Designing a minibinder against a Cellvibrio STAS domain-containing protein

The surface this binder covers is mostly helical, with methionines, small residues and a tyrosine alongside polar and positively charged side chains. The target is a STAS domain-containing protein from Cellvibrio, and the binder is an 85-residue minibinder that meets it mainly through two helices.

Target sequence: MSDQAVVVLPNRFDYGYHKEFQQKCTDYIGDELIKNIVFDFSRVEYLDSAALGMMMMWQRRAAASHKKMYIKGAKGATAQILAMANMQRLFDYL

Starting binder sequence: MKKKMKKKVKKFFKDVIKTLEKFLKGGDPELLEIAKFLVKHMMELLSEPEIKKIIKNSEEFSRLKRLFYKAVELLEKIEKKIKKQ

Predicted starting complex, target first:
């Protein structure tokens, strides 16, 4: 099995998604076989600072468990928001 | 462009304020941890050399610092609310 897990983010990535986001991140961070966690932004058309805060929080937790987090598929306004928030300092982009 | 970066940082700070105000109305303990990361990130942005160069000793830097202090105040209120639960 792959050591990579993918979180496919919803069209609207805001605090309303926090419970599902938390469950997926908790599951993957707790999985000893998973070393790489990818946030897939291909469907995302809206995100706010709550979503950014959640990403930052879970990146810190993943790093504490020696796991890497990545961003892929961000485009348009979403990519601009991620750049505005300087997320490239915390996440590798695929 | 320097003006483009400054505009983006200010927009991010304002959005964080809106988010923290929403968190204050909620009561989920997870909100406090998220709020701490947001406020920490604002502080880190203010400390970056590139941001300091663009803003310099200006009214706009003062405005960003004021937004940061407001965010710290909101964080403290969120913390008190959640700890009372």
């Amino acid at each position: 099995m792959s050591d990579q897990a993918v979180v496919v983010l919803p069209n609207r990535f805001d605090y309303g998604y926090h419970k599902e986001f938390q469950q997926k991140c908790t599951d993957y961070i707790g999985d000893e076989l998973i070393k790489n966690i990818v946030f897939d932004f291909s469907r995302v058309e809206y995100l706010d600072s709550a979503a950014l805060g959640m990403m930052m929080m879970w990146q810190r937790r993943a790093a504490a468990s020696h796991k890497k987090m990545y961003i892929k598929g961000a485009k348009g306004a979403t990519a601009q928001i991620l750049a505005m928030a300087n997320m490239q300092r915390l996440f590798d982009y695929l | 462009m320097k003006k483009k970066m400054k505009k983006k940082v200010k927009k991010f700070f304002k959005d964080v304020i809106k988010t923290l105000e929403k968190f204050l109305k909620g009561g989920d303990p997870e909100l406090l941890e998220i709020a701490k990361f947001l406020v920490k990130h604002m502080m880190e942005l203010l400390s970056e050399p590139e941001i300091k160069k663009i803003i310099k000793n200006s009214e706009e830097f003062s405005r960003l610092k004021r937004l940061f202090y407001k965010a710290v105040e909101l964080l403290e209120k969120i913390e008190k609310k959640i700890k009372k639960q």

No assay stands behind what follows: every structure is modelled, and every outcome is a computed judgement of the interface. Each mutant is made from the best design so far and compared with it.

What happens with Glu30→Arg, in the binder's second helix? Result: the mutant is a far poorer predicted binder. Glu30 rests against the target's Met57, whereas with arginine the complex cannot be placed reliably. The target's Arg61 pairs with the binder's nearby Glu33, so an added positive charge may be unwelcome here, though there are no dependable new contacts to confirm it.

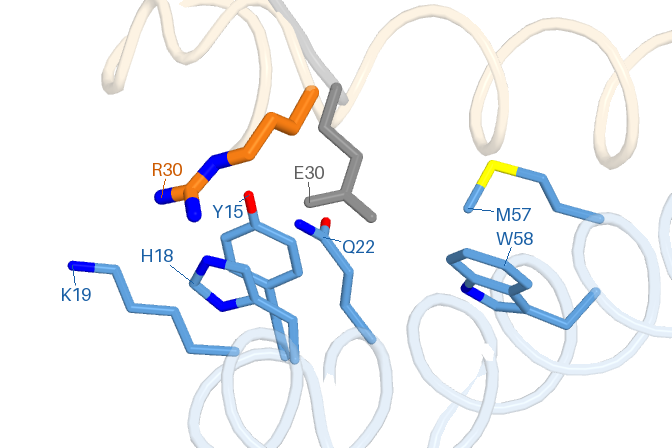
Glu30→Arg, laid onto the earlier design's pose near the target's Gln22, Met57 and Trp58, with the old side chain gray, the new one orange and target residues blue. Only one of the repeated predictions is pictured each time, with dashes for its possible hydrogen bonds; only those that persist from model to model count as bonds in the text.

How does Val16→Asp fare in the first helix? Result: it makes a poorer predicted binder. Valine only grazes the target's Ser49, and the aspartate mutant has no trustworthy modelled arrangement. Partly burying a charge could be costly, even where the original side chain touches little.

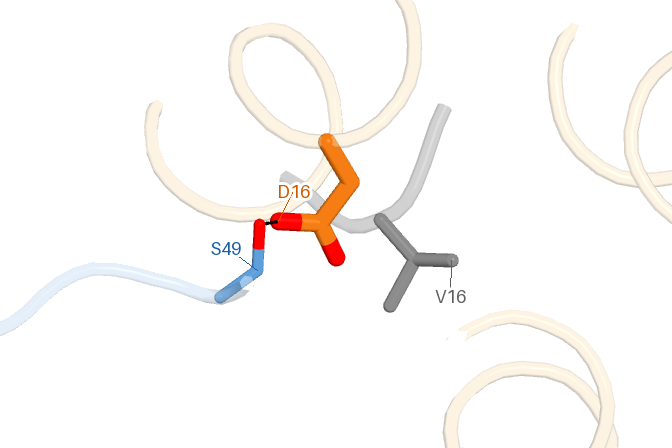
Val16→Asp beside the target's Ser49.

What about Thr19→Asn, a turn further along? Result: predicted binding is about the same. Threonine hydrogen-bonds to the target's Ser49 and packs against Ala50, and asparagine keeps only the hydrogen bond. Elsewhere, the binder's Leu45 reaches the target's Ala85, while the binder's Asp15 loses a backbone hydrogen bond to Ser49. These shifts may roughly cancel, and Thr19 stays.

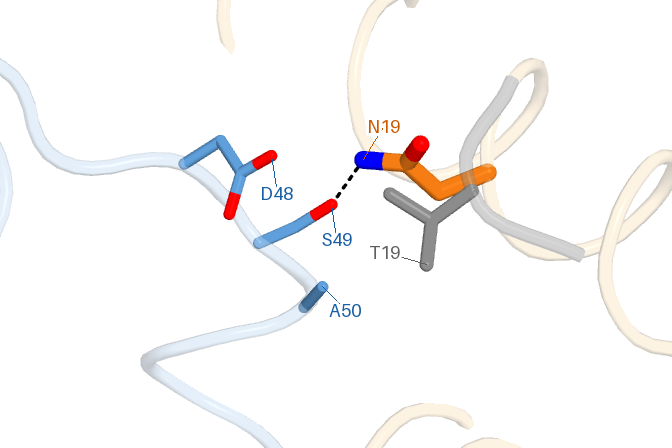
Thr19→Asn with the target's Asp48, Ser49 and Ala50.

What does Ile34→Trp do in the second helix? Result: this is a poorer predicted binder. Isoleucine nestles among the target's Tyr15, Gly53, Met54 and Met57, and with tryptophan the binder's position becomes uncertain. The double ring is probably too bulky for that space.

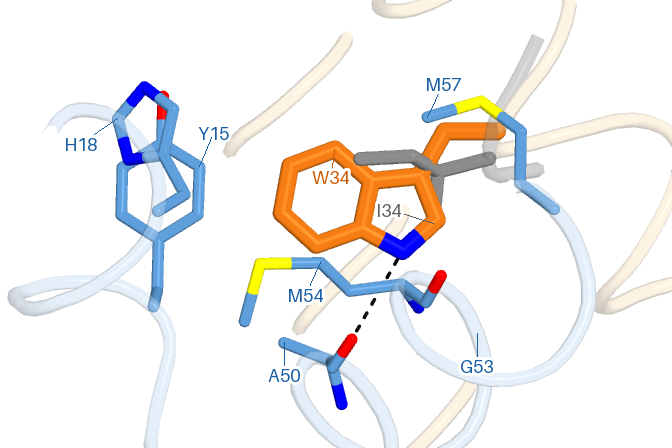
Ile34→Trp among the target's Tyr15, Gly53, Met54 and Met57.

And Phe37→Ser, on the same helix? Result: the mutant is neither a better nor a poorer predicted binder. Phenylalanine lies against the target's Met56, Met57 and Arg60, while serine just brushes Gly53 and the two methionines. So much contact is lost at so little cost that the ring may bring penalties offsetting its packing.

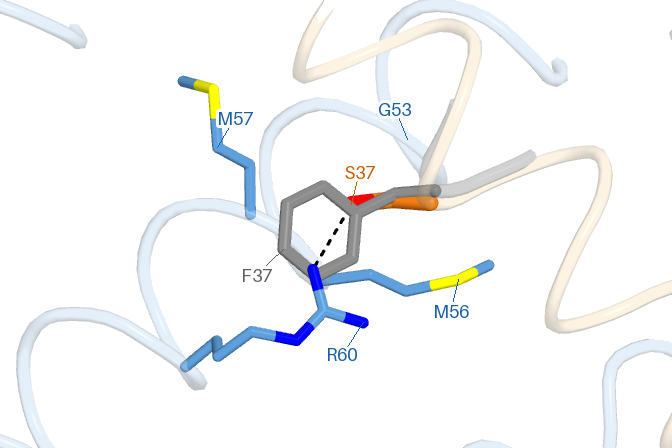
Phe37→Ser facing the target's Gly53, Met56, Met57 and Arg60.

How does Phe37→Leu compare? Result: it gives a far better predicted binder and becomes the best design so far. Leucine touches the same target residues as phenylalanine, Met56, Met57 and Arg60, and the binder's Lys8 now packs against the target's Gln80. The contacts alone hardly explain so large a gain. Plausibly, leucine supplies the nonpolar surface that serine lacks while fitting more easily than a rigid ring.

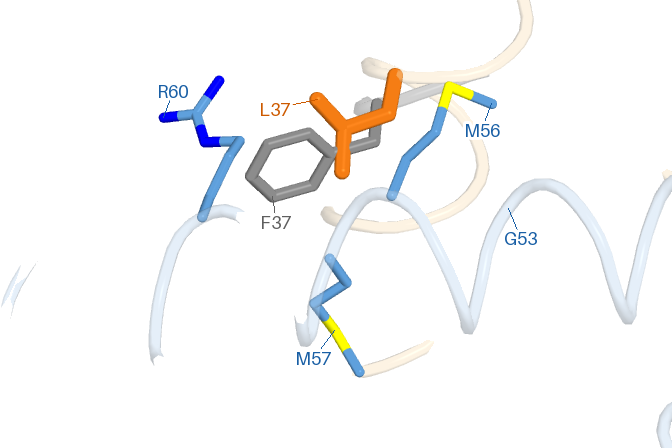
Phe37→Leu facing the target's Gly53, Met56, Met57 and Arg60.

With Leu37 carried forward, what comes of Val16→Ile? Result: predicted binding hardly moves. Isoleucine turns a glancing touch on the target's Ser49 into real packing, the binder's Thr19 also packs there, and its Phe12 and Leu45 reach the target's Ala85. However, the binder's Lys8 lets go of Gln80, and its Asp15 loses the hydrogen bond to Ser49's backbone. Position 16 seems to accept either branched nonpolar residue, unlike aspartate, and valine remains.

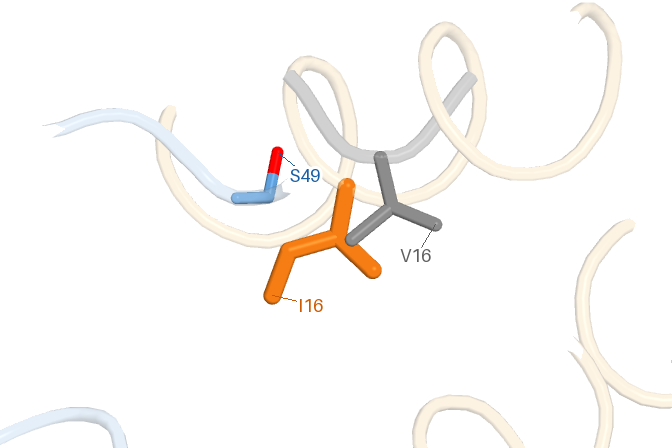
Val16→Ile beside the target's Ser49.

Where does Val9→Phe, early in the first helix, leave the design? Result: it is a comparable predicted binder. The ring packs against the target's Met84, which valine scarcely reaches, but the binder's Lys8 stops packing on Gln80. One contact may simply replace another, and the mutation is not kept.

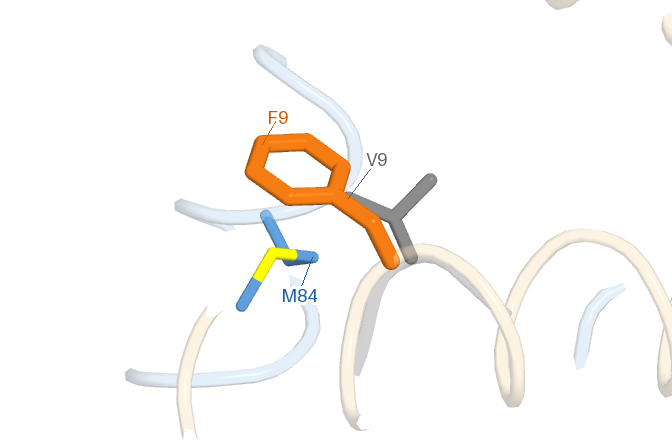
Val9→Phe beside the target's Met84.

What does Ile34→Trp do now that position 37 is leucine? Result: a far poorer predicted binder emerges. Isoleucine here sits against the target's Gly53 and Met57, and tryptophan again leaves no reliable model of the complex. Glycine lets a partner helix come very close, which probably leaves little room for a large ring, whichever of the two neighbours occupies position 37.

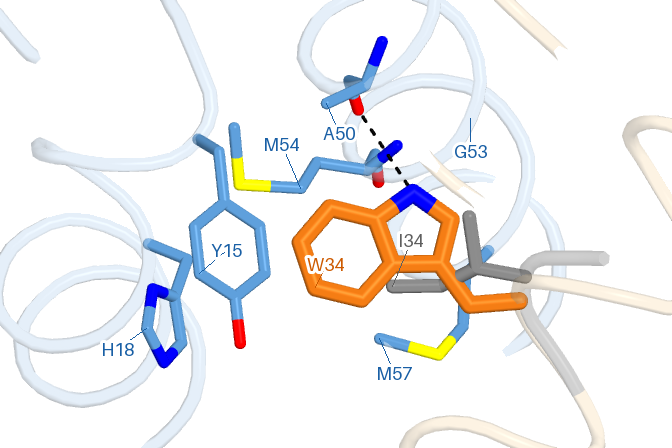
Ile34→Trp in the Leu37 design, near the target's Tyr15, Gly53, Met54 and Met57.

What follows from Glu30→Gly? Result: the mutant is a poorer predicted binder. Glutamate leans on the target's Met57, while glycine makes no lasting contact and also tends to loosen helices. Taken with the arginine mutant, this suggests that both the reach and the charge of glutamate suit the position.

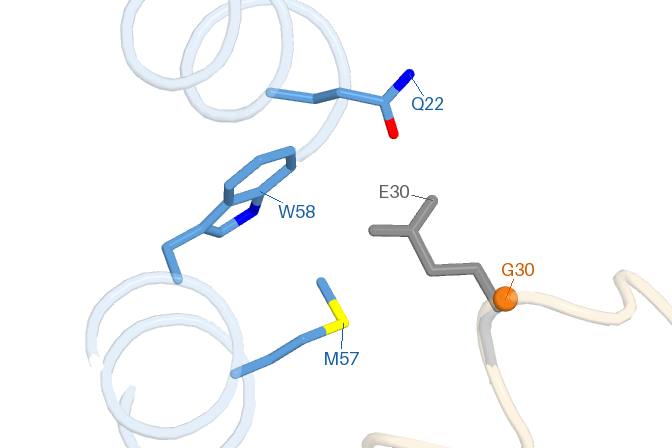
Glu30→Gly near the target's Gln22, Met57 and Trp58.

How much does Asp15→Glu, in the binder's first helix, matter? Result: it yields a poorer predicted binder. Aspartate hydrogen-bonds to both the side chain and the backbone of the target's Ser49. With glutamate, only the bond from the binder's own backbone survives, and the binder's Lys8 no longer packs on Gln80. The charge is unchanged, so the extra carbon probably carries the carboxylate out of position.

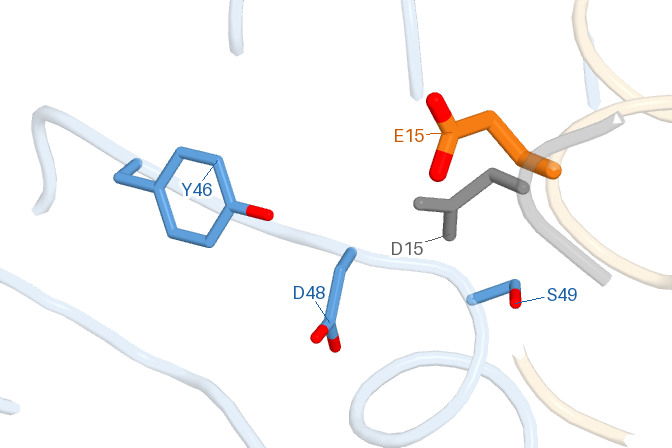
Asp15→Glu with the target's Tyr46, Asp48 and Ser49.

What of Lys2→Arg, in the loop at the start of the binder? Result: predicted binding is essentially unchanged. Neither side chain holds a contact with the target, and both are positive, so the interface has little reason to respond. Lys2 stays.

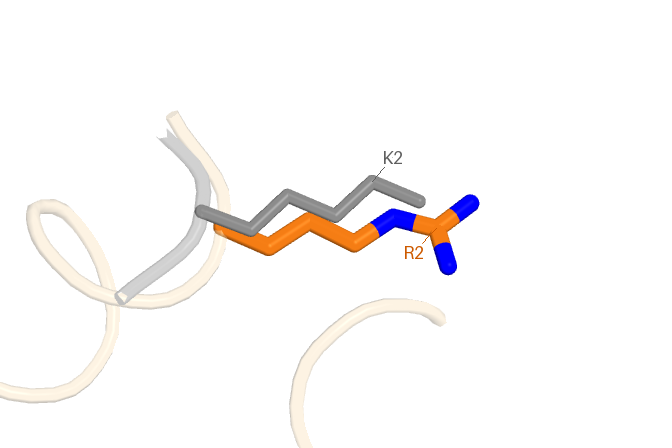
Lys2→Arg, with no target residue close enough to be drawn.

How does the second helix take Leu37→Tyr? Result: this mutant is a poorer predicted binder. Tyrosine still covers the target's Met56, Met57 and Arg60, and the binder's Ile34 even gains contact with Met54, so lost contacts are not the explanation. Both aromatic residues tried here trail leucine, which points to shape as the likely difference.

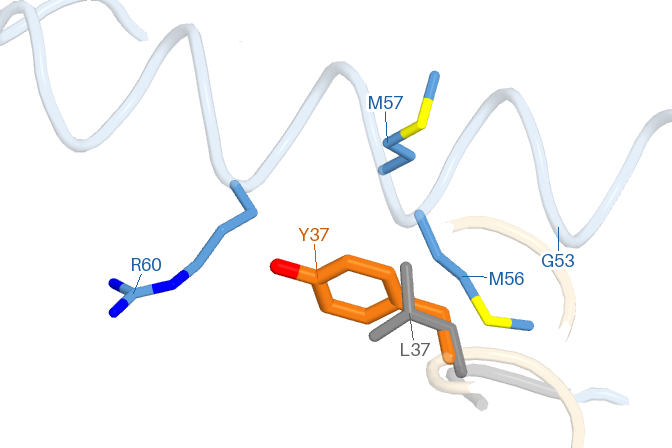
Leu37→Tyr facing the target's Gly53, Met56, Met57 and Arg60.

What happens one turn along, with His41→Leu? Result: the mutant is a far better predicted binder and takes over as the best design so far. Histidine packs against the target's Met56 and Ala85 and hydrogen-bonds to Ala85's backbone. Leucine keeps the packing without that bond, and the binder's Lys8 stops packing on Gln80 and Met84. The gain therefore does not come from new contacts. A likely reading is that this nonpolar spot suits leucine, and that the hydrogen bond never repaid the cost of taking a polar ring out of water.

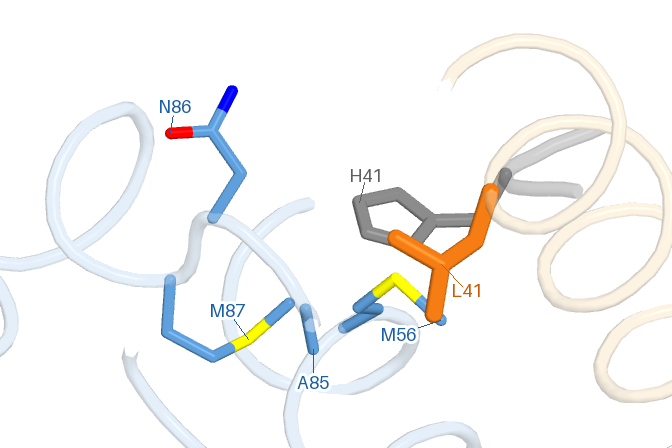
His41→Leu near the target's Met56, Ala85, Asn86 and Met87.

With Leu37 and Leu41 both in place, what does Met5→Tyr do in the first helix? Result: it is an equally good predicted binder, more or less. Methionine has no stable contact, whereas tyrosine reaches the target's Met84. The binder's Lys8, Phe12 and Glu48 also gain contacts with the target's Gln80, Ser49 and Asn86, respectively. Why these additions bring no benefit is unclear, and Met5 is retained.

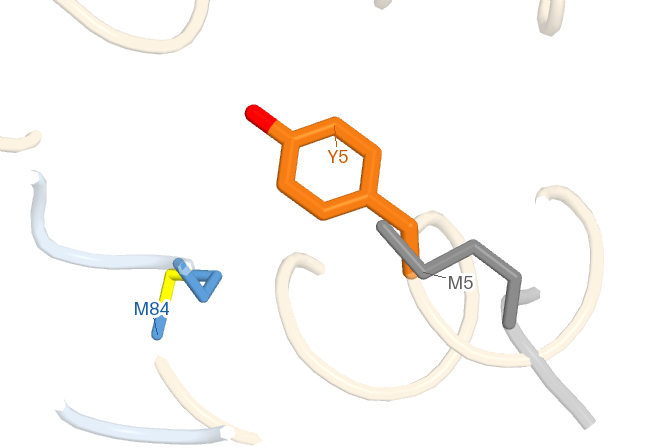
Met5→Tyr beside the target's Met84.

What about Lys22→Arg, in the same helix? Result: the predicted binding stays about level. Neither residue engages the target steadily, and the positive charge is preserved, so a neutral outcome is unsurprising. The mutation is left behind.

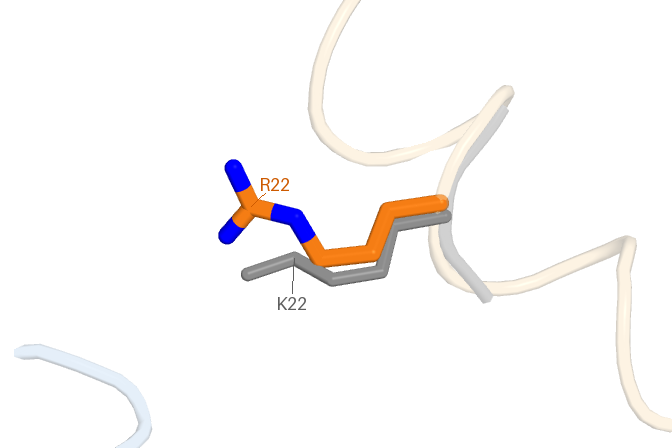
Lys22→Arg, with no target residue near enough to be shown.

Which design comes out best overall? It is the one carrying Phe37→Leu + His41→Leu, a far better predicted binder than the starting design, with a confidently modelled interface. Each mutation brings a large predicted gain at its own step.

Final binder sequence: MKKKMKKKVKKFFKDVIKTLEKFLKGGDPELLEIAKLLVKLMMELLSEPEIKKIIKNSEEFSRLKRLFYKAVELLEKIEKKIKKQ

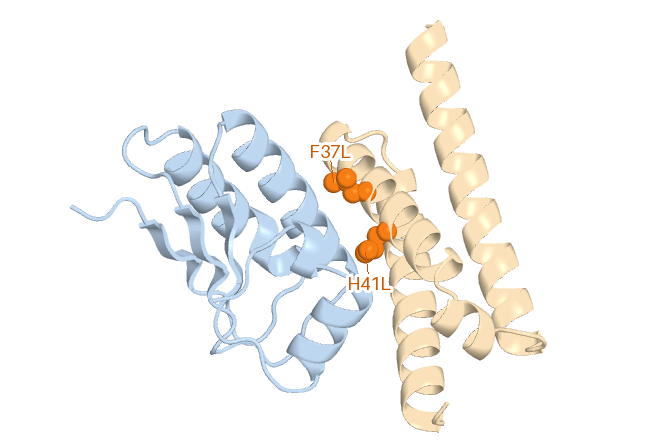
The whole final complex, with the target pale blue, the binder pale orange and the side chains that differ from the start, Leu37 and Leu41, as orange spheres.

What, then, does this target want? Above all, the predictions favor medium-sized aliphatic side chains along the binder's second helix: Ile34 against the target's Gly53 and Met57, Leu37 against Met56, Met57 and Arg60, and Leu41 against Met56 and Ala85. They also favor a short acid at binder position 15 to hydrogen-bond with the target's Ser49, a small nonpolar residue at 16, and glutamate at 30, which in the final model packs on Met57 and forms a salt bridge with Arg61. Threonine or asparagine at 19 can supply a further hydrogen bond to Ser49. The binder's Phe12, Phe23, Leu31, Glu33, Leu38 and Leu45 also form part of the interface, although their importance is untested.

The predictions argue against tryptophan at binder position 34, aromatic rings or serine in place of Leu37, histidine in place of Leu41, arginine or glycine at 30, aspartate at 16 and a longer acid at 15. Extra aromatic contact with the target's Met84 and like-for-like swaps away from the interface make little difference. On this surface, the shape and chemistry of a side chain appear to count for more than how many target residues it touches.